# Designing a minibinder against an Erythrobacter BLUF domain

A phenylalanine projecting from a helix marked this site on the BLUF domain-containing protein from Erythrobacter. An arginine sat beside it, and a β-strand edge ran nearby. The starting 80-residue minibinder met this surface with two helices and a short N-terminal strand. All structures and effects on binding described here were computed, not measured.

Target sequence: MAFTNPVMLQVIYSSKAASQIGPGDVFRIIQQSARNNGKAGLTGFLIYQNGRFFQVLEGEKPPIDDVMRRVERDPRHSAITIISRREIDERAFPAWRMKRLCTQEVPGPLREIAPELEMAPPPIRSAATRFLAALQD

Starting binder sequence: SNEYNDSPSFVKAAFESLIREMKAARDAGDAQKIRDTLDDLQLLMEEAAESSPAAQRTAEEAEEKYKDDIAAFKGIVKNN

Predicted structure:
Amino acid sequence: MAFTNPVMLQVIYSSKAASQIGPGDVFRIIQQSARNNGKAGLTGFLIYQNGRFFQVLEGEKPPIDDVMRRVERDPRHSAITIISRREIDERAFPAWRMKRLCTQEVPGPLREIAPELEMAPPPIRSAATRFLAALQD
Amino acid sequence: SNEYNDSPSFVKAAFESLIREMKAARDAGDAQKIRDTLDDLQLLMEEAAESSPAAQRTAEEAEEKYKDDIAAFKGIVKNN
């Protein structure tokens, strides 16, 4: 008899809201994403900024794979870019069942927008900082 | 800590978008869409209140600005 430990993954991806959707649709996407991820036992966070999404997902491989398939099939998303996909020993954000930060402005430094992320692992802070520094389009 | 951190500008833009959608749904005779979108508006109000006092004030100001529209939408849902 062999014991197997579940593989814990961390995925970081960015995407764009499809050009025809408005802020009401964005609100619905974020609500649905948070509900589905919470039900699946995933942790992490989502940033929405002026038509662009950045998300960190943590959890077991099968639920993560299900979420990623759902995102890829959703016509309200486009230009999905996997920034990172790696195995982790423990969750970086075990208490966050999808923390959500939503803004229309080009925000300032990460610490002003998401001070909670000051304690995040450096690779995650770096990826979020690059995302926030990038201009829309 | 909060689950939501929606800026006032996002709250305002989302609120106004939901209002425009309900106006379009009314023009299309789609009472079910109006009902579903009123539920979304209520959730947005709740998220704004959980985000910050500024987001909450923004949501309340938008609700007051569109109060006659919202009352009309609710009337349509009641009558269908």

Each design added replacements to the best design so far, initially the starting binder.

## p.Glu21Ala/p.Glu47Arg

Binder Glu21 formed a salt bridge with target Arg28, close to the like-charged Asp25. Binder Glu47 touched target Phe27 and hydrogen-bonded to Gln31. With p.Glu21Ala/p.Glu47Arg, predicted binding deteriorated sharply. Ala21 merely rested on target Arg28, Arg47 approached target Arg100, and the binder shifted, losing N-terminal hydrogen bonds. Charge repulsion and the missing salt bridge may both have contributed.

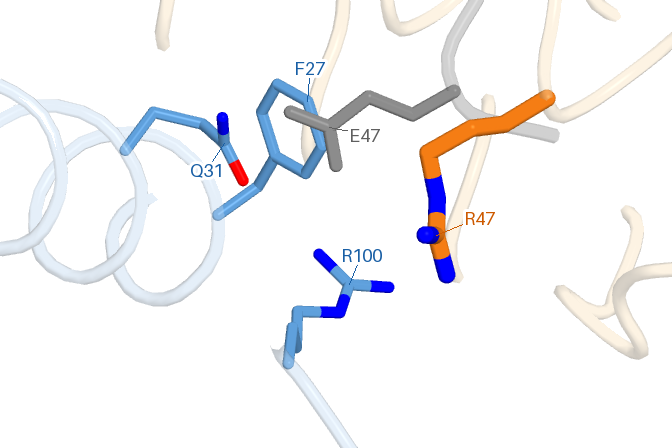
p.Glu47Arg with target Phe27, Gln31 and Arg100, showing the old side chain in gray, the new in orange and target residues in blue. Throughout, dashed lines are the polar contacts of just the one model drawn; only those that persist from model to model count as bonds in the text.

## p.Glu21Arg/p.Thr37Phe

Binder Glu21 and Thr37 both engaged target Arg28, the threonine through a hydrogen bond. For p.Glu21Arg/p.Thr37Phe, the model indicated severely impaired binding. No reliable placement emerged. Putting a positive charge and a bulky ring beside that arginine probably made the surfaces incompatible.

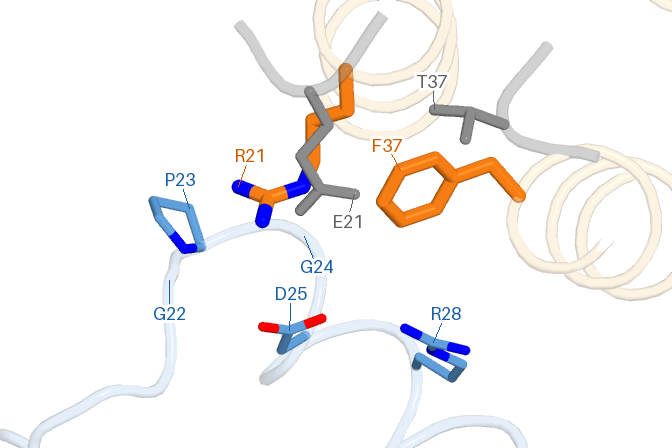
p.Glu21Arg/p.Thr37Phe with target Gly24, Asp25 and Arg28.

## p.Asn5Phe/p.Thr37Tyr

Binder Asn5 paired through its backbone with target Arg100 and Cys102, touched Leu101 and hydrogen-bonded to the Ile113 backbone. Binder Thr37 bonded to target Arg28. Edited by p.Asn5Phe/p.Thr37Tyr, the binder was predicted to bind less strongly. It docked differently, with Phe5 against target Phe27 and Arg100, and Tyr37 against target Arg28 and bonded to Gln32. These contacts apparently did not make up for the lost strand pairing.

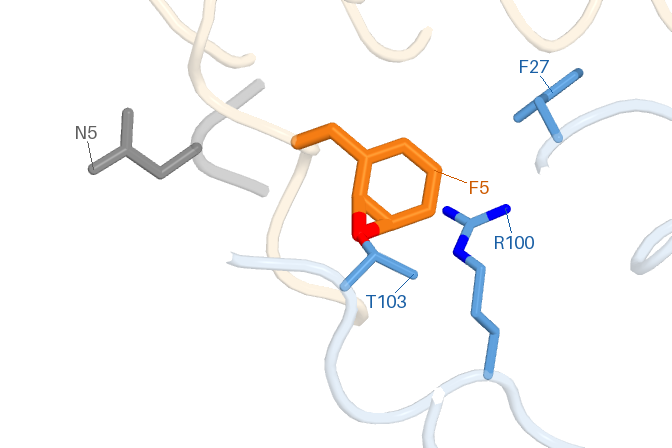
p.Asn5Phe with target Phe27, Arg100 and Thr103, the old binder laid onto the new pose.

## p.Phe10Val/p.Leu44Val

Binder Phe10 nestled among target Val26, Phe27, Tyr48, Cys102, Thr103 and Gln104, while binder Leu44 leaned on target Phe27. Once the binder acquired p.Phe10Val/p.Leu44Val, the modelled complex was far less stable. Its arrangement was left uncertain. Two shorter side chains likely underfilled the hydrophobic center of the interface.

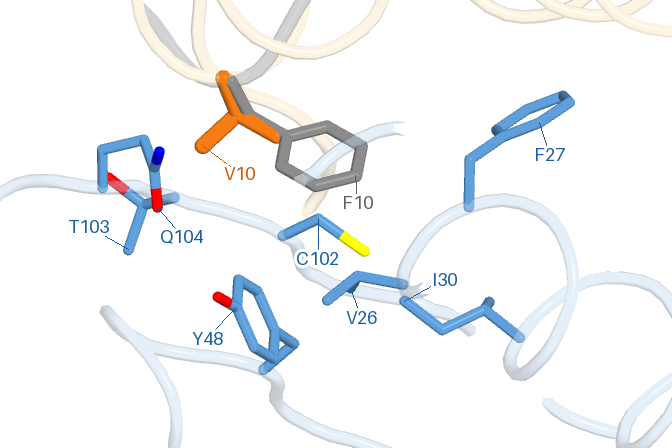
p.Phe10Val with target Val26, Phe27, Tyr48 and Cys102, the variant laid onto the earlier pose.

## p.Glu21Ser/p.Leu44Met

Binder Glu21 paired with target Arg28, and binder Leu44 covered part of target Phe27. Against p.Glu21Ser/p.Leu44Met, the best design so far remained much the better predicted binder. The variant found no dependable docking position. Serine may have been too short to reach the arginine, or flexible methionine a poorer fit against the ring.

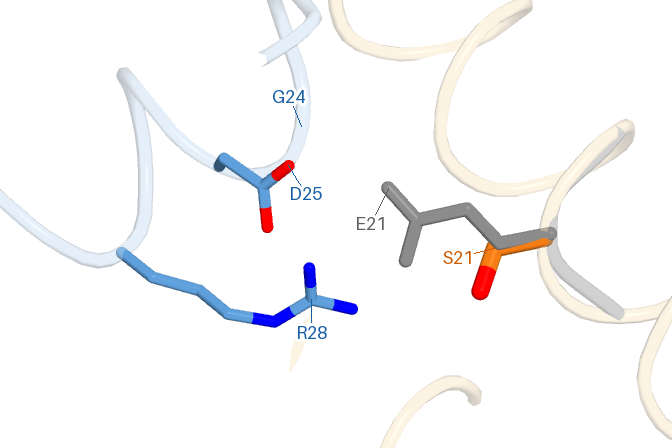
p.Glu21Ser with target Gly24, Asp25 and Arg28, the variant laid onto the earlier pose.

## p.Ala14Glu/p.Asp40Gln

Binder Ala14 lay against target Pro23, and binder Asp40 touched target Phe27 and formed a salt bridge with Arg28. The pair p.Ala14Glu/p.Asp40Gln was expected to lower affinity greatly. No trustworthy complex was obtained. Burying a carboxylate beside the proline was a plausible cause, although a salt bridge was removed at the same time.

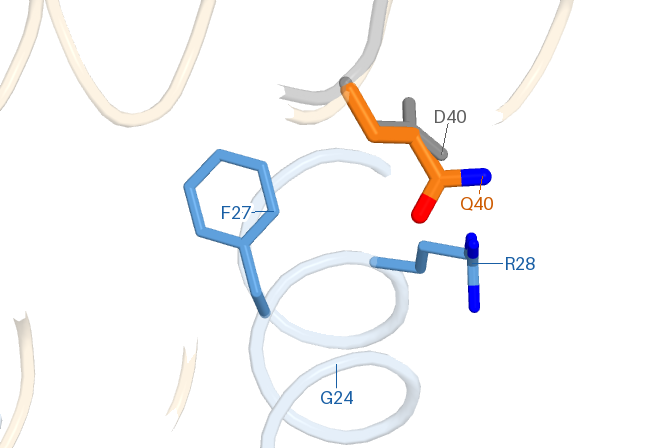
p.Asp40Gln with target Gly24, Phe27 and Arg28, the variant laid onto the earlier pose.

## p.Leu18Phe/p.Thr37Ile

Binder Leu18 touched only target Gly24, and binder Thr37 hydrogen-bonded to target Arg28. With p.Leu18Phe/p.Thr37Ile, predicted binding improved. Phe18 spread across target Gly24, Phe27 and Arg28, Ile37 only grazed that arginine, and binder Asn5 gained a hydrogen bond to target Glu116. Broader nonpolar coverage may have helped, but neither replacement was tested alone. Both were carried forward.

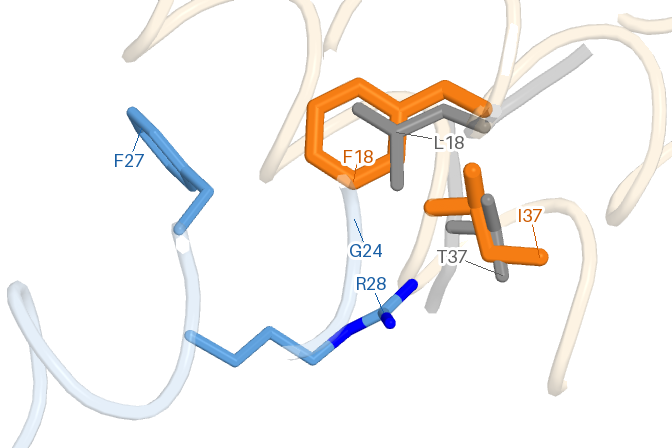
p.Leu18Phe/p.Thr37Ile with target Gly24, Phe27 and Arg28.

## p.Asn2Phe/p.Glu61Arg

Binder Asn2 made a backbone hydrogen bond to target Lys99, while Glu61, on the binder's third helix, had no lasting target contact. The model indicated essentially unaltered binding for p.Asn2Phe/p.Glu61Arg. Phe2 kept the bond and Arg61 stayed clear of the target, suggesting that neither side chain mattered much. Like the other ties, this design was not kept.

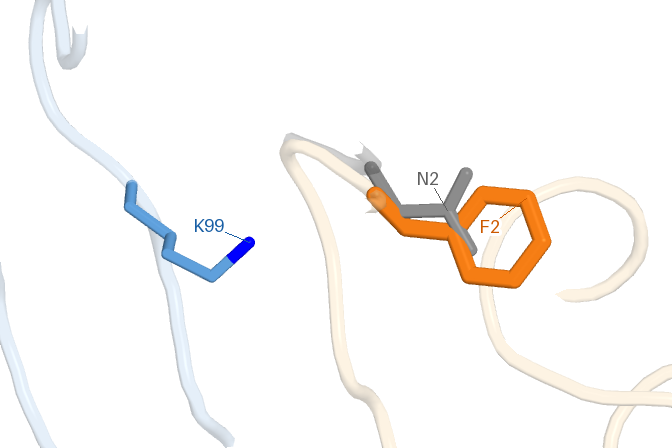
p.Asn2Phe with target Lys99.

## p.Asn5Leu/p.Asp40Ser

Binder Asn5 paired with target Arg100 and Cys102, touched Leu101 and bonded to Glu116. Binder Asp40 formed a salt bridge with target Arg28. Carrying p.Asn5Leu/p.Asp40Ser, the binder was predicted to bind about as strongly. Leu5 retained the contacts with target Arg100 and Leu101, while Ser40 just brushed target Phe27 and Arg28. The salt bridge thus seemed dispensable here, casting more suspicion on the earlier binder Glu14.

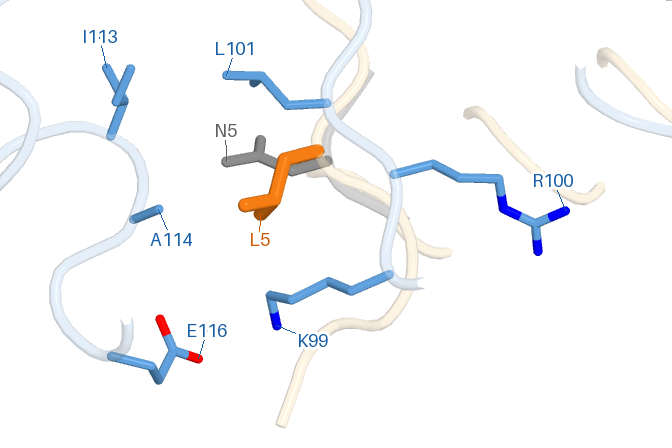
p.Asn5Leu with target Arg100, Leu101, Ile113 and Glu116.

## p.Ala13Leu/p.Leu44Phe

Binder Ala13 sat against target Pro23, and binder Leu44 against target Phe27. With p.Ala13Leu/p.Leu44Phe, the computed complex became much less stable. The binder could not be placed with confidence. Enlarging two closely packed residues may have pushed the surfaces apart.

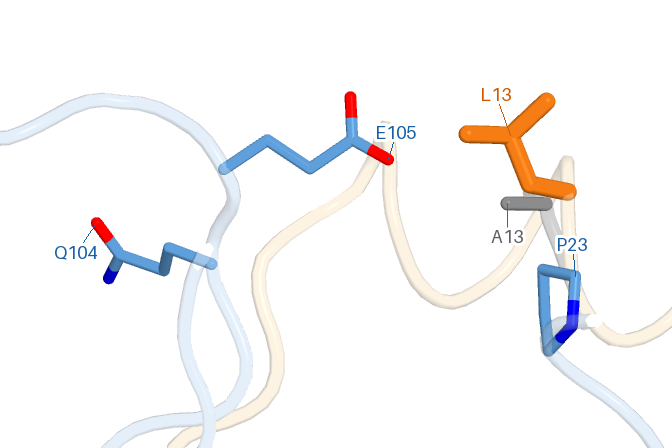
p.Ala13Leu with target Pro23, Gln104 and Glu105.

## p.Asn2Asp/p.Asp6Met

Binder Asn2 bonded through its backbone to target Lys99, and binder Asp6 scarcely reached target Cys102. The p.Asn2Asp/p.Asp6Met design roughly matched the best design so far in predicted binding. Asp2 now engaged target Arg97 and Arg100, Met6 lay on target Phe27 and Cys102, and binder Tyr4 gained nonpolar contacts. The contacts did not explain why this extra packing brought no advantage.

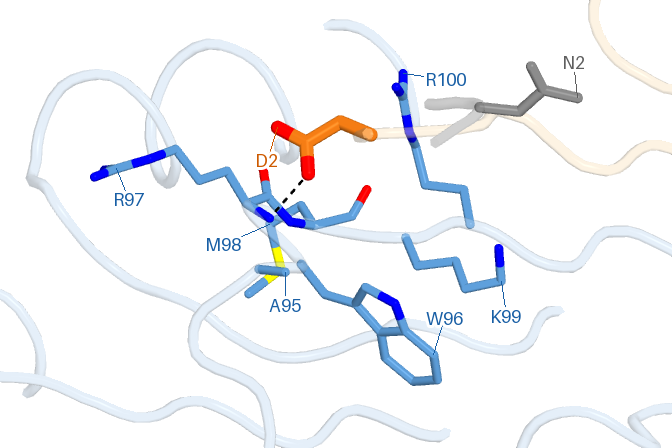
p.Asn2Asp with target Arg97, Lys99 and Arg100, the old binder laid onto the new pose.

## p.Glu21Pro/p.Glu47Asp

Binder Glu21 paired with target Arg28. Binder Glu47 touched target Phe27, bonded to Gln31 and by now formed a salt bridge with Arg100. The pair p.Glu21Pro/p.Glu47Asp was expected to lower affinity. Asp47 preserved those interactions, whereas Pro21 lost steady contact with the target. Proline was the likelier cause, since it cannot hydrogen-bond to arginine and tends to distort helices.

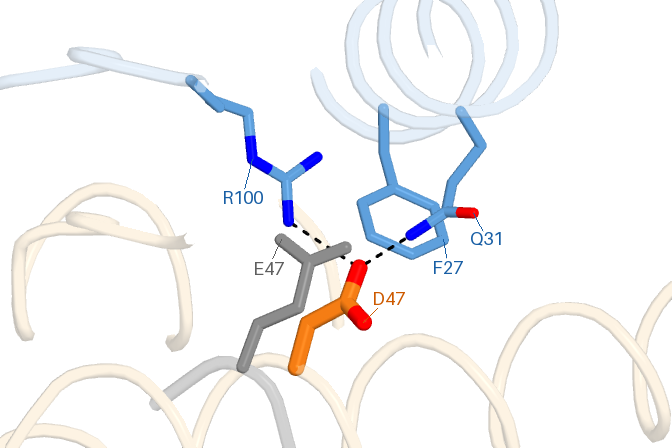
p.Glu47Asp with target Phe27, Gln31 and Arg100.

## p.Glu3Gln/p.Ser9Leu

Binder Glu3 paired backbone to backbone with target Arg100, and binder Ser9 hydrogen-bonded to target Glu105. Under p.Glu3Gln/p.Ser9Leu, predicted binding stayed about level. Gln3 kept the pairing, which needs no particular side chain, while Leu9 made no consistent contact. The serine's bond appeared to be peripheral.

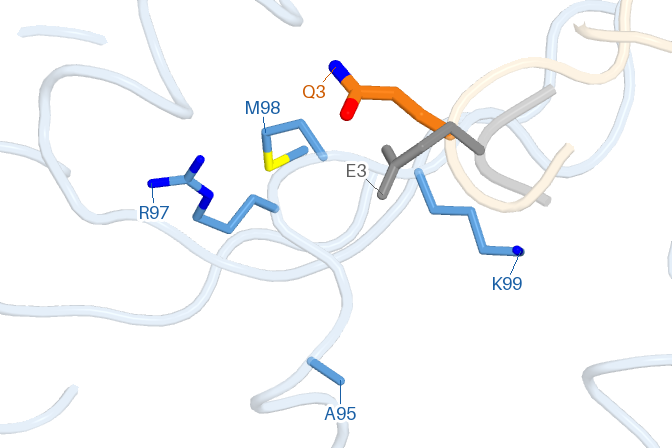
p.Glu3Gln with target Arg97, Met98 and Lys99.

## p.Asp6Tyr/p.Ala14Val

Binder Asp6 and Ala14 made only glancing contact with target Cys102 and Pro23, respectively. For p.Asp6Tyr/p.Ala14Val, the model indicated improved binding. Tyr6 lay against target Phe27 and Cys102 and hydrogen-bonded to Gln31, while Val14 bridged target Pro23 and Phe27. Together they probably enclosed the target's ring more fully, with tyrosine adding a polar bond that methionine had not made. Their separate shares were unknown, and both were carried forward.

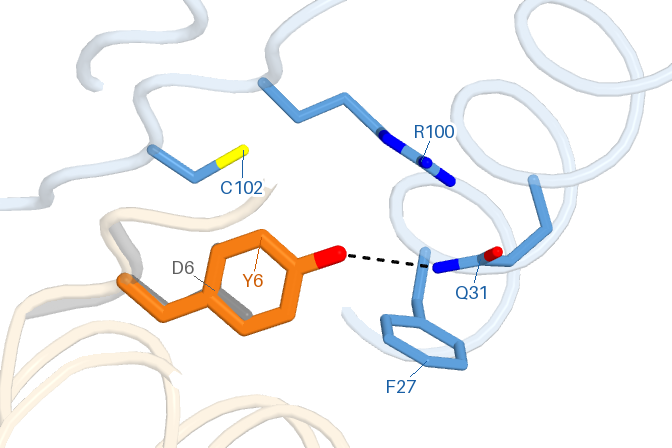
p.Asp6Tyr with target Phe27, Gln31 and Cys102.

## p.Glu3Leu/p.Glu21Gln

Binder Glu3 paired with the backbone of target Arg100, and binder Glu21 lay between target Asp25 and Arg28. Edited by p.Glu3Leu/p.Glu21Gln, the binder was predicted to bind about as strongly. Leu3 kept the pairing and touched target Trp96 and Lys99. Gln21 hydrogen-bonded to target Arg28 without repelling Asp25, suggesting that a long polar side chain could stand in for the charge.

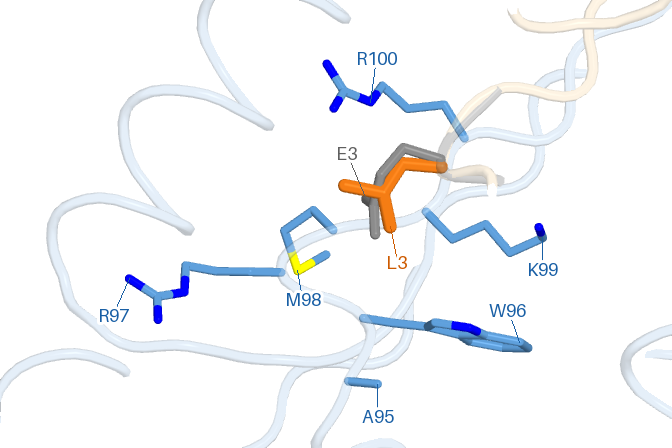
p.Glu3Leu with target Trp96, Lys99 and Arg100.

## p.Asn2Gln/p.Phe18Val

Binder Asn2 held its backbone bond to target Lys99, and binder Phe18 covered target Gly24, Phe27 and Arg28. With p.Asn2Gln/p.Phe18Val, the modelled complex was about as stable as before. Gln2 retained the bond, but Val18 only skimmed target Gly24 and Arg28. The ring at binder position 18 therefore seemed unnecessary by this stage, despite having arrived in an improved design.

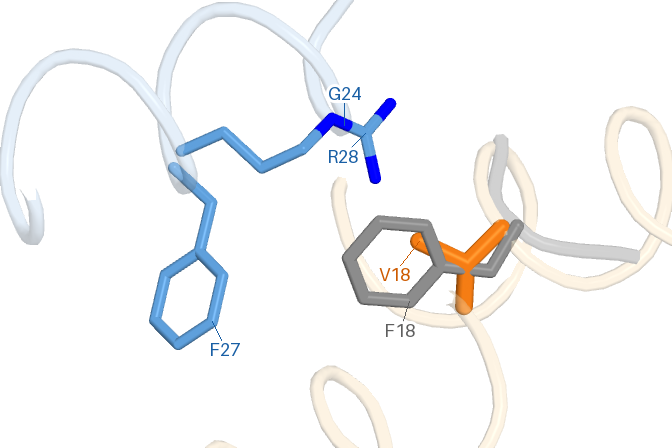
p.Phe18Val with target Gly24, Phe27 and Arg28.

## p.Ser7Gly/p.Phe10Asn

Binder Ser7 paired with the backbone of target Cys102, touched Thr103 and bonded to Glu105. Binder Phe10 sat among target Phe27, Tyr48, Cys102 and Thr103. Against p.Ser7Gly/p.Phe10Asn, the best design so far was by far the better predicted binder. Gly7 disengaged, Asn10 hardly reached target Cys102 and Gln104, and N-terminal backbone bonds to target Lys99 and Arg100 disappeared. An emptied pocket and a more flexible loop probably loosened the strand.

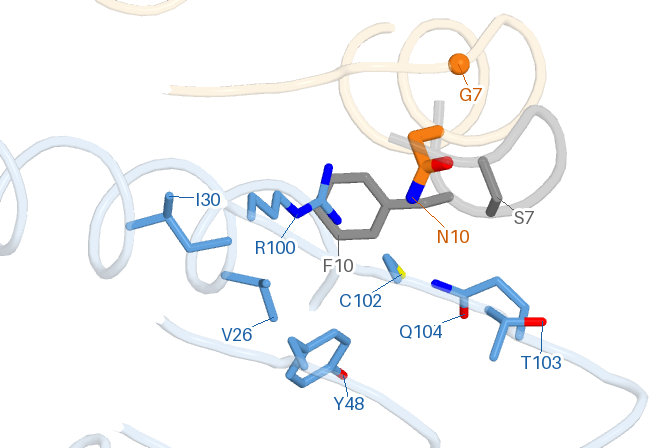
p.Ser7Gly/p.Phe10Asn with target Tyr48, Cys102, Thr103 and Gln104.

## p.Glu3His/p.Phe18Met

Binder Glu3 paired with target Arg100, and binder Phe18 spanned target Gly24, Phe27 and Arg28. The pair p.Glu3His/p.Phe18Met was expected to leave affinity roughly intact. His3 lost the pairing and only brushed target Lys99, while Met18 still touched target Phe27. Binder Tyr6 and Phe10 gained contacts with target Ile30 and Val26, respectively, perhaps offsetting the looser N-terminus.

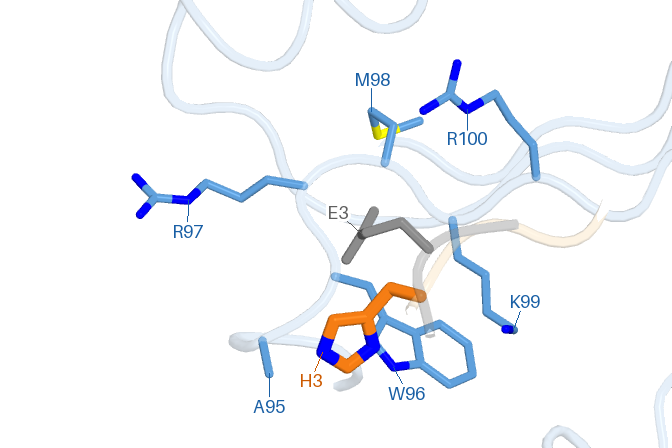
p.Glu3His with target Arg97, Lys99 and Arg100.

## The best design

The best design overall carried p.Asp6Tyr/p.Ala14Val/p.Leu18Phe/p.Thr37Ile. It was predicted to bind far better than the starting binder, and its interface was modelled with confidence.

Final binder sequence: SNEYNYSPSFVKAVFESFIREMKAARDAGDAQKIRDILDDLQLLMEEAAESSPAAQRTAEEAEEKYKDDIAAFKGIVKNN

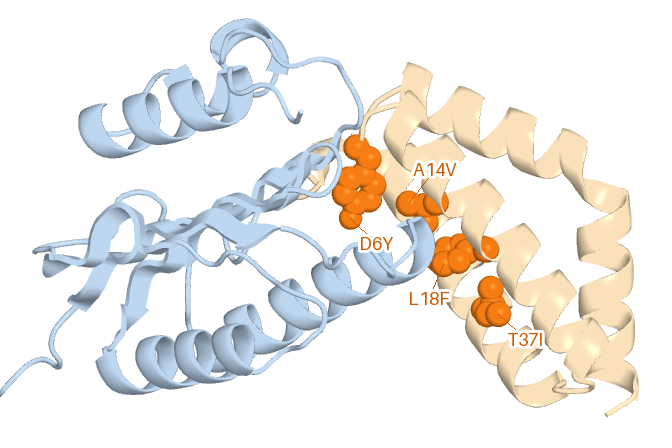
The final complex, with the target pale blue, the binder pale orange and side chains that differ from the start as orange spheres.

## What this target wants from a binder

The predictions favored a nonpolar enclosure around target Phe27, built from binder Tyr6, Phe10, Val14, Leu43 and Leu44. Binder position 10 suited an aromatic ring reaching target Tyr48 and Cys102, and position 44 suited leucine, since every design altering either fared far worse. Beside target Pro23, the favored binder residues were small and nonpolar: Ala13 and Val14. Binder position 18 accepted several hydrophobic side chains.

The predictions also favored backbone pairing of binder positions 5 and 7 with the target strand around Arg100 and Cys102, while positions 2 and 3 tolerated varied side chains. Binder position 21 suited glutamate or glutamine facing target Arg28, and position 47 an acid near target Gln31 and Arg100.

Because replacements came in pairs, the cautions remain inferences. The predictions disfavored arginine opposite the target's arginines, proline at binder position 21, charge at 14, bulk at 13, aromatic rings at 5 or 37, and glycine at 7 combined with a small polar residue at 10.